# Fitting a helical minibinder to a Brevundimonas ATPase

How can a helix cover a surface on which greasy and charged groups lie side by side? Our target, an ATPase from Brevundimonas, offers prolines, methionines and aromatic rings interspersed with glutamates, many of them on loops. A binder has to bury the nonpolar groups without stripping water from polar ones that it cannot pair.

Target sequence: MSDLFELSVSRVFKAAPDTVWRAFTQHGTEWFTPRPWTTPSVDFDLRPGGRADIVMQSPEGERHEYRGVVLEIEPGRRLVTTGAMTEGWVPQAGEMNFVRIDTFEPEGDGTRYTSRARHWDDKAMQTHAEMGFEPGWGAAADQLGEVAERLAAQERTP

Starting binder, 82 residues: SDDEGLTEEERDEKEWKELRLHIAQTRFLEVNMVGEAGRNVERYGTEAAVEEYHRVTAKPTKRLDKLYRRLAKVEAKMAARQ

In silico complex, binder last:
Amino acid sequence: MSDLFELSVSRVFKAAPDTVWRAFTQHGTEWFTPRPWTTPSVDFDLRPGGRADIVMQSPEGERHEYRGVVLEIEPGRRLVTTGAMTEGWVPQAGEMNFVRIDTFEPEGDGTRYTSRARHWDDKAMQTHAEMGFEPGWGAAADQLGEVAERLAAQERTP
Amino acid sequence: SDDEGLTEEERDEKEWKELRLHIAQTRFLEVNMVGEAGRNVERYGTEAAVEEYHRVTAKPTKRLDKLYRRLAKVEAKMAARQ
């Protein structure tokens, strides 16, 4: 028996995959954390073993750092990251050491963006779901779509 | 402003959605903050690390209590409009 302990959200955006990729990889401070939170910095070194670091800020002004590493990258199509280790392949213990898989697939004239969180076991997956993975990342994905569609409109209006 | 032109019902729904997202993000970070503080206690073993661990474990719970109480008030307001 081989169970995959995965949570996911999916959205279709009216922007080409390369445009959604650009929004994802270059405009993270605009969308990464669901409002009313903000994202003061996003520092992704887009190569296997590169850092995947984010600073998030609460409405009360408190800053929180999330650090991880890039595992795989296919530009314009796929990004795999994890918080289970940091740059230099340094293992990082933590309650949130799942693998995140982001894909950007053509669908019609737009993109099907899918984000998947793969956990070690059912307990970790259920804990993450109960903490609000779907509403949280769903809101972030909607914000990504807003940025991506703005960029697409700018490409059409020189 | 985002609230400009909104009805009272629309303002309540917006607040409800934002509170739920704020709660979800706060819970996510609480797990990470507690974990990091615990690892620092194990790594450094200092009184300062232990004090920080206690501080971060108390603060997220207090914040969540406030958010859940606000959410309950908004939900009651929305239900009363039915």

All structures and changes in binding described here come from computation, and none from measurement.

The binder's first helix supplies most of the starting interface, while its second reaches target E62. Each step alters the parent, meaning the best design so far, and substitutions carry forward only when they improve predicted binding.

## Helix 1 along the target's surface

Step 1 combines R27S and N32E. Binder R27 forms a salt bridge with target E130 and rests against M131, while binder N32 touches target M96. Our model suggests that the pair hinders recognition of the target. The variant has no reliable placement. Losing arginine's reach and charge is a plausible cause, but this step alone cannot separate the substitutions.

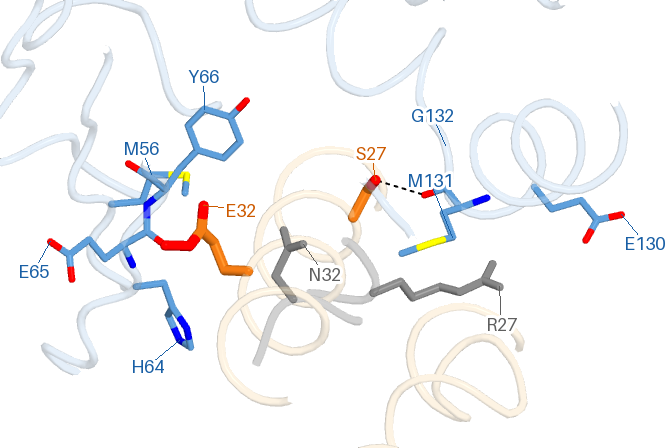
R27S and N32E, with old side chains in gray, new ones in orange, and target residues including H64, Y66, E130 and M131 in blue. In every panel, a dashed line is a polar contact in that particular model; only those that persist from model to model count as bonds in the text.

Step 2 makes L29Y, at a leucine nestled against target W37, M56 and H64. According to the structural model, this decreases binding. No dependable pose emerges. Tyrosine may put its hydroxyl where it lacks a partner, though that is conjecture.

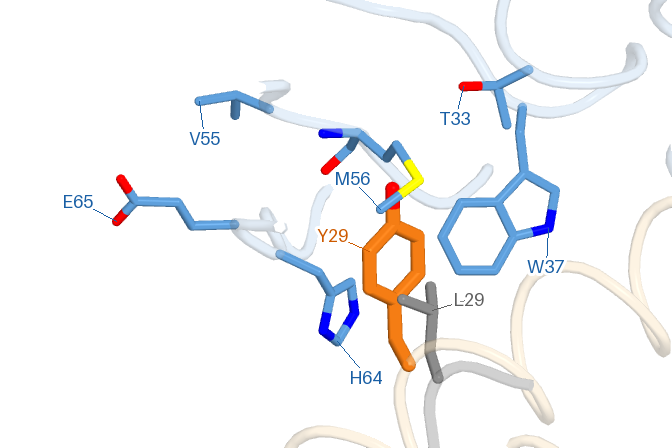
L29Y laid onto the parent's pose, near target W37, M56 and H64.

Step 3 makes R27L alone, replacing the arginine that meets target E130 and M131. The binder bearing R27L is predicted to stick far worse than the parent, and its placement is uncertain. Leucine could suit a methionine, but it offers nothing to a glutamate, so a long, positive side chain probably matters here.

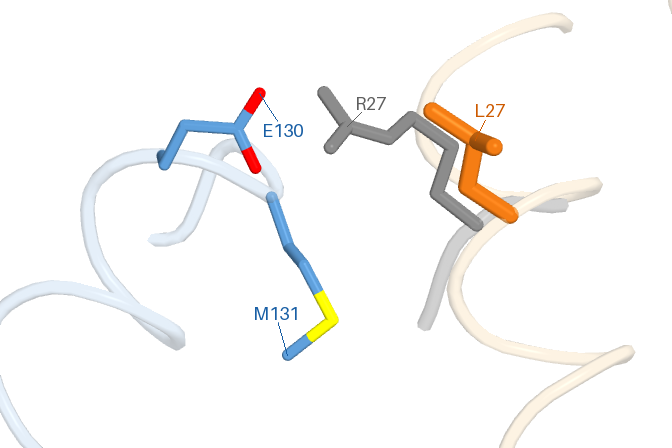
R27L superimposed on the parent's pose, beside target E130 and M131.

Step 4 introduces E18P, where the binder's glutamate only grazes target P36. Set against the parent, the computed outcome is worse. There are no trustworthy new contacts to inspect, but proline lacks a backbone amide hydrogen and may disturb helix 1.

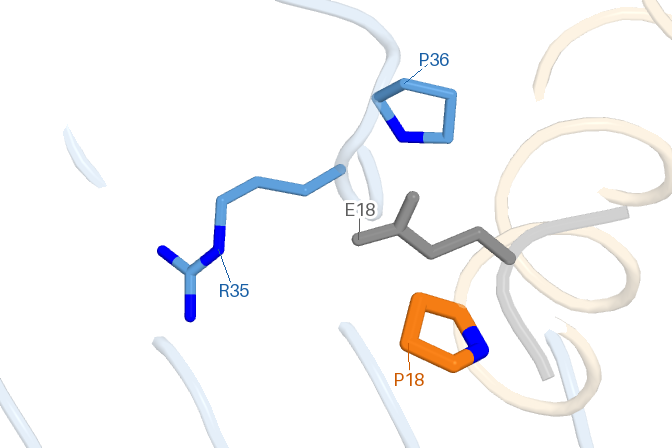
E18P laid onto the parent's pose, near target R35 and P36.

Step 5 tries E18Y at the same glancing contact with target P36. Our model suggests that it greatly hinders recognition. The pose is again unresolved, and so faint an original contact does not explain so large a loss. The starting design remains the parent.

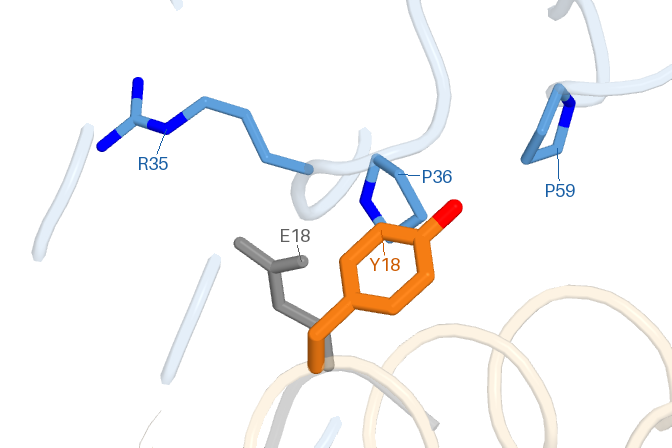
E18Y superimposed on the parent's pose, with target R35, P36 and P59.

## The target loop around E95

Step 6 makes N32E alone, changing the asparagine that touches target M96. According to the structural model, this increases binding, and the variant becomes the parent. Binder E32 lies against target G94 and E95 and hydrogen-bonds to the backbone of E95 and M96. Elsewhere, binder E18 settles against target P36, and binder Q25 leaves target T33.

A glutamate beside a glutamate looks unfavorable, but the longer side chain probably earns its place by reaching the loop's backbone. The result also points to R27S as the liability in step 1.

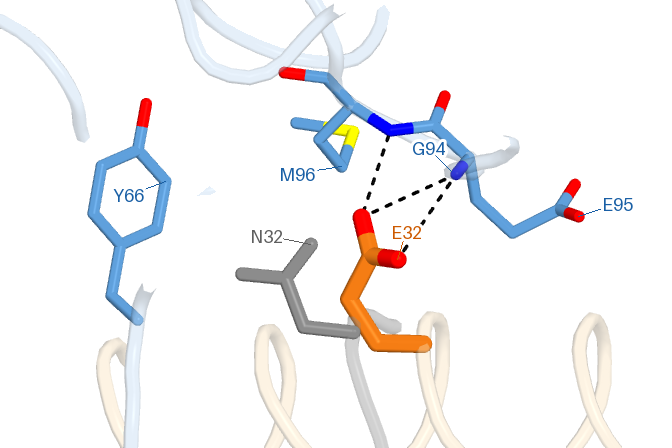
N32E beside target Y66, G94, E95 and M96.

Step 7 makes R39M. In the parent, this helix 1 arginine touches target A93 and forms a salt bridge with E95. The binder bearing R39M is expected to stick far worse. It cannot be placed with confidence. Methionine keeps much of the length but none of the charge, which suggests that the ion pair is important.

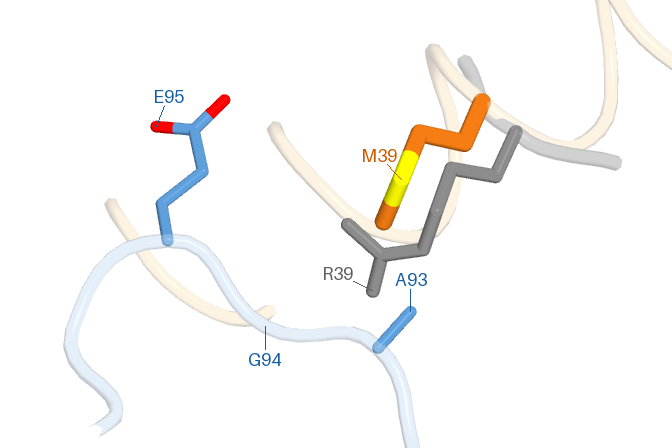
R39M near target A93, G94 and E95.

Step 8 reverses a charge with E32R, at the residue bonded to the backbone of target E95 and M96. Compared with the parent, the prediction is about equivalent, so E32 stays. Arginine still touches target E95 and bonds to its backbone, and it adds a hydrogen bond to N97. Reach and hydrogen bonding seem to count for more here than the sign of the charge.

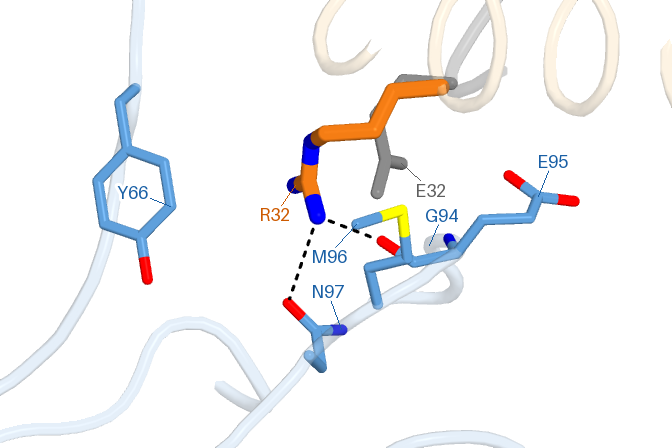
E32R with target G94, E95, M96 and N97.

## Around target W37, and out along helix 2

Step 9 pairs H22F with R63N. Binder H22 touches target P36, W37 and P59 and hydrogen-bonds to W37 and E60. Binder R63, on helix 2, forms salt bridges with target E60 and E62. Our model suggests that the pair severely hinders recognition. No reliable pose results. Removing polar links from both helices at once may be responsible, but neither substitution can be blamed individually.

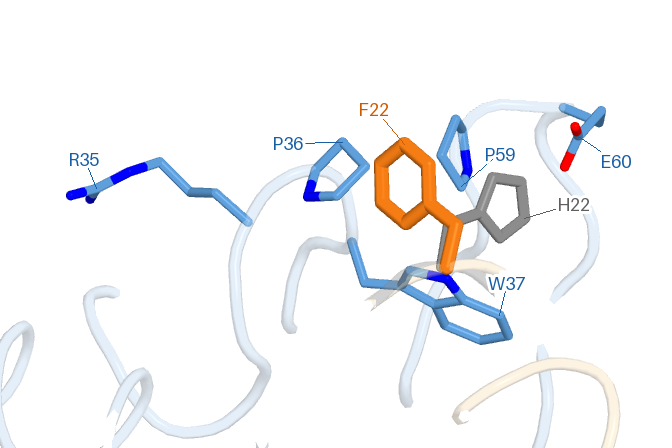
H22F laid onto the parent's pose, near target P36, W37, P59 and E60.

Step 10 makes R81E near the end of helix 2, where the arginine has no lasting contact with the target. According to the structural model, binding is essentially unaffected, and the parent is kept. The glutamate makes no lasting contact either, so the reversed charge is probably too remote to matter.

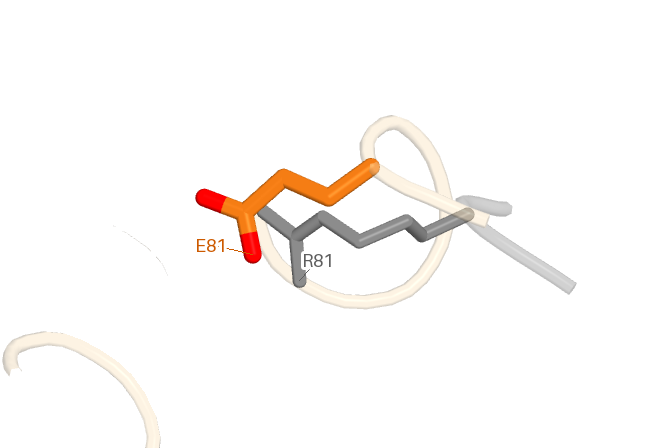
R81E, with no target residue close enough to be drawn.

Step 11 makes Q25V, at a helix 1 glutamine lying against target W37. The binder bearing Q25V is predicted to hold the target far less well than the parent. Its position on the target is unresolved. Valine is shorter, branches close to the backbone and favors helices less, so it may both lose the tryptophan and unsettle the helix.

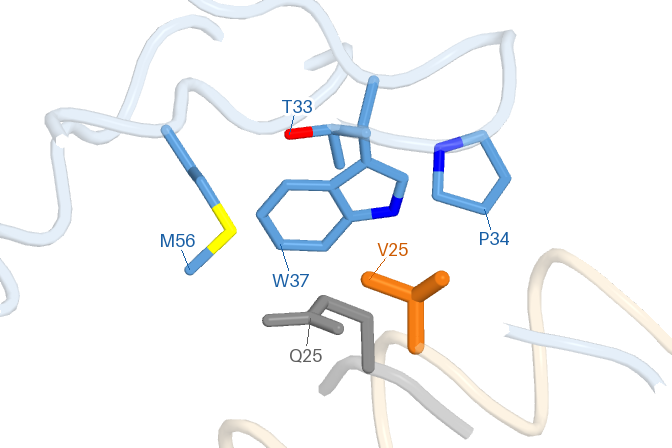
Q25V among target T33, P34, W37 and M56.

## The middle of helix 1

Step 12 combines L21A and L29W. Binder L21 touches target P34, P135 and A139, and binder L29 now touches target W37 and H64. Against the parent, the computed result is far better, and both substitutions carry forward.

Binder W29 spreads across target W37, M56, H64, E65 and Y66, while binder A21 keeps only target P34. Binder R20, A24 and Q25 gain contacts with target P135, G132 and T33, respectively. Binder E18 releases target P36, and binder H22 releases target W37. A smaller residue at 21 may let the helix reseat while the indole covers the target's strands, but the credit here belongs to the pair.

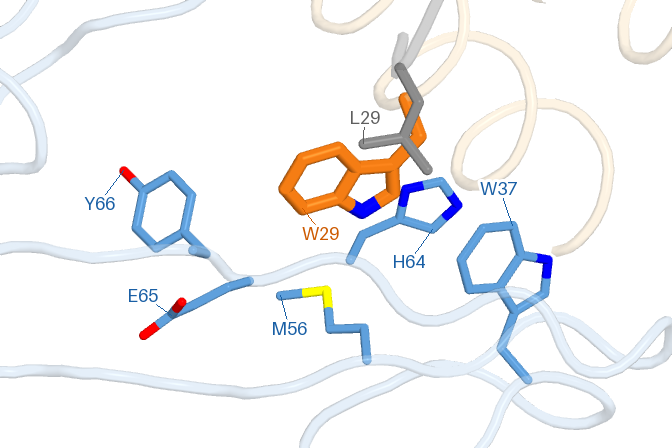
L29W with target W37, M56, H64, E65 and Y66.

Step 13 makes R27K. The parent's arginine touches target M131 and holds E130 through both a salt bridge and a backbone hydrogen bond. Our model suggests that recognition is hardly affected, and R27 stays. Lysine keeps target M131, which binder F28 now also touches, but loses the direct links to E130. Given the serine and leucine results, a long cation near this glutamate may be enough.

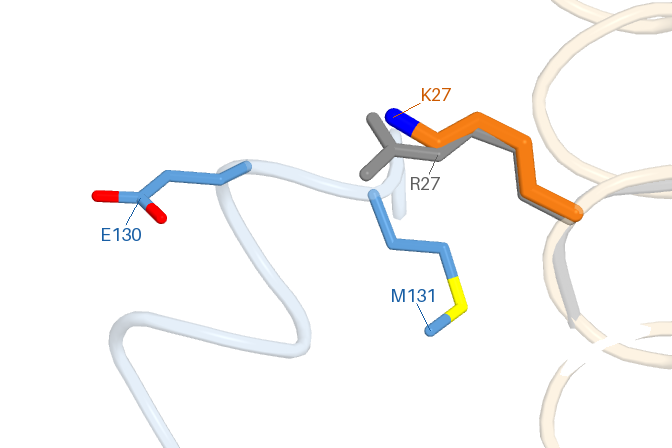
R27K beside target E130 and M131.

Step 14 makes A21I, where alanine touches only target P34. According to the structural model, this decreases binding. Isoleucine reaches target P34 and P36, and binder E18 and H22 regain their earlier contacts, but binder R20, A24 and Q25 lose those acquired in step 12. This reversal suggests that bulk at 21 props the helix in a less favorable position.

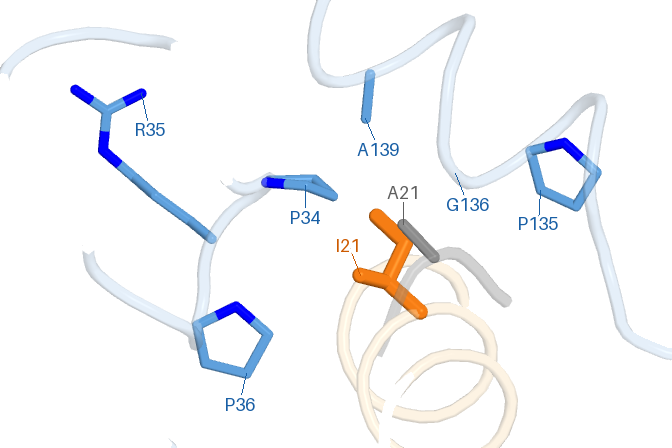
A21I near target P34, P36, P135 and A139.

## Helix 2 and the target's acidic edge

Step 15 makes R63V, replacing the arginine paired with target E60 and E62. The binder bearing R63V is expected to stick about as well as the parent, which is retained. Valine touches target E60 without either salt bridge. Those bridges may contribute little in this parent, as often happens when water competes for the charges.

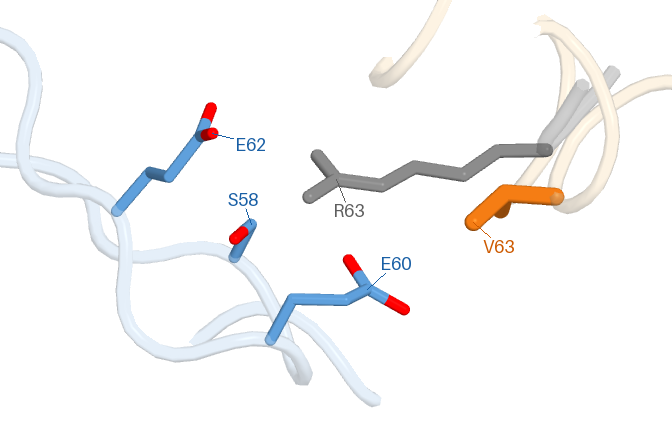
R63V beside target S58, E60 and E62.

Step 16 makes P60Y, at a binder proline with no persistent target contact. Relative to the parent, the predicted outcome is better, and Y60 carries forward. The tyrosine hydrogen-bonds to target H64. Binder Q25 and K59 gain packing against target P34 and E62, respectively, although binder R27 loses its bond to the backbone of target E130. The benefit could come from the new hydrogen bond, from relieving helix 2 of a proline, or from both.

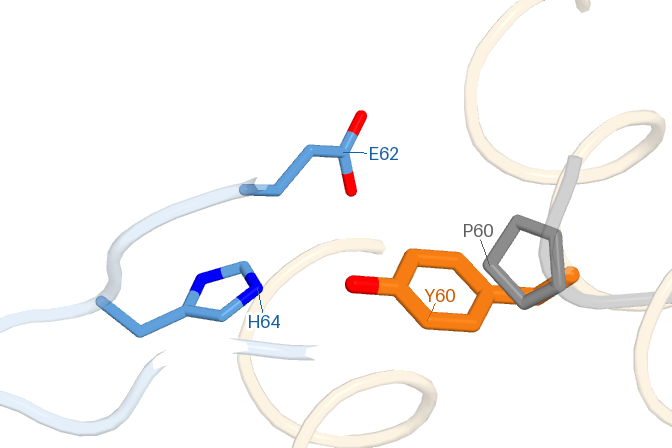
P60Y near target E62 and H64.

## The flanks of target W37

Step 17 makes H22F alone, in a parent whose histidine touches only target P36. Our model suggests little effect on recognition, so H22 stays. Phenylalanine contacts target P36, W37 and P59, and binder T26 gains a hydrogen bond to W37, yet these additions bring no clear predicted benefit. The loss in step 9 may therefore reflect asparagine at 63, the combination, or the earlier parent's reliance on histidine's hydrogen bonds.

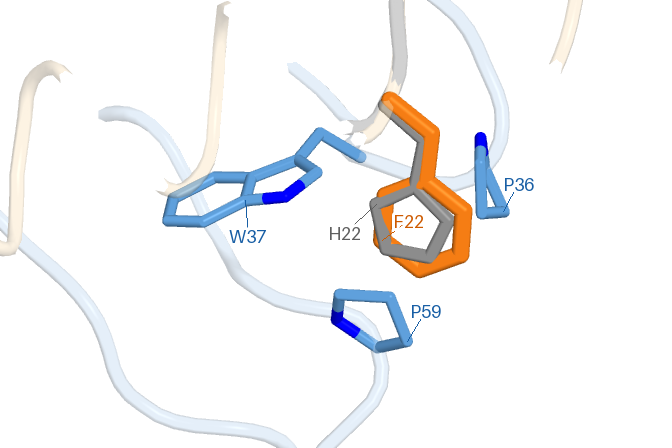
H22F with target P36, W37 and P59.

Step 18 makes W29I, at the tryptophan covering target W37, M56, H64 and Y66. According to the structural model, binding is about unchanged, and W29 stays. Isoleucine keeps all of these but Y66, while binder K59 loses its packing against target E62. The large ring thus seems dispensable in this parent. Together with step 14, this hints that L21A matters in step 12, although it is never tested alone.

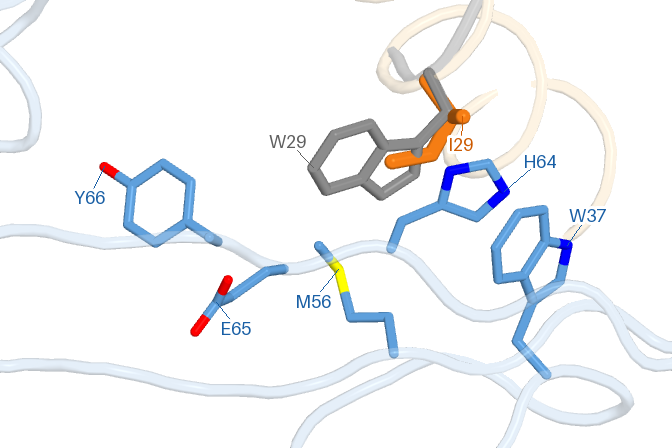
W29I among target W37, M56, H64 and Y66.

## The interface as a whole

The best design is the parent established in step 16. It carries L21A, L29W, N32E and P60Y, and it is predicted to bind far better than the start, with a confidently modelled interface.

Its sequence: SDDEGLTEEERDEKEWKELRAHIAQTRFWEVEMVGEAGRNVERYGTEAAVEEYHRVTAKYTKRLDKLYRRLAKVEAKMAARQ

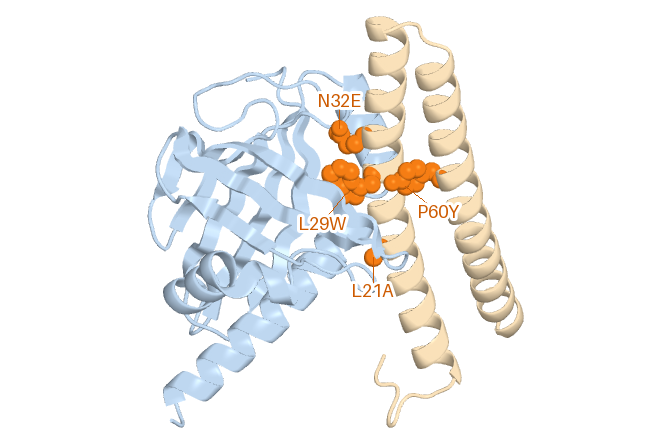
The whole final complex, with the target in pale blue, the binder in pale orange, and side chains that differ from the start as orange spheres.

The predictions favor a first helix that lies close along the target. Binder position 21 is best kept small opposite target P34, with glutamine at 25 against target T33, P34 and W37. Position 29 suits a hydrophobic side chain, tryptophan or isoleucine, over target W37, M56 and H64. Binder F28 and V31 cover target M96, though neither is varied here.

Around this center, the predictions favor a long positive side chain at 27 near target E130 and M131, a long hydrogen-bonding one at 32 for the backbone around target E95, and arginine at 39 for that glutamate's charge. On helix 2, they prefer tyrosine to proline at 60, within reach of target H64. Binder positions 22, 63 and 81 tolerate the single substitutions tried.

The changes to avoid, by the same predictions, are bulk at 21, valine at 25, tyrosine at 29, proline or tyrosine at 18, loss of the positive charge at 27 or 39, and H22F combined with R63N.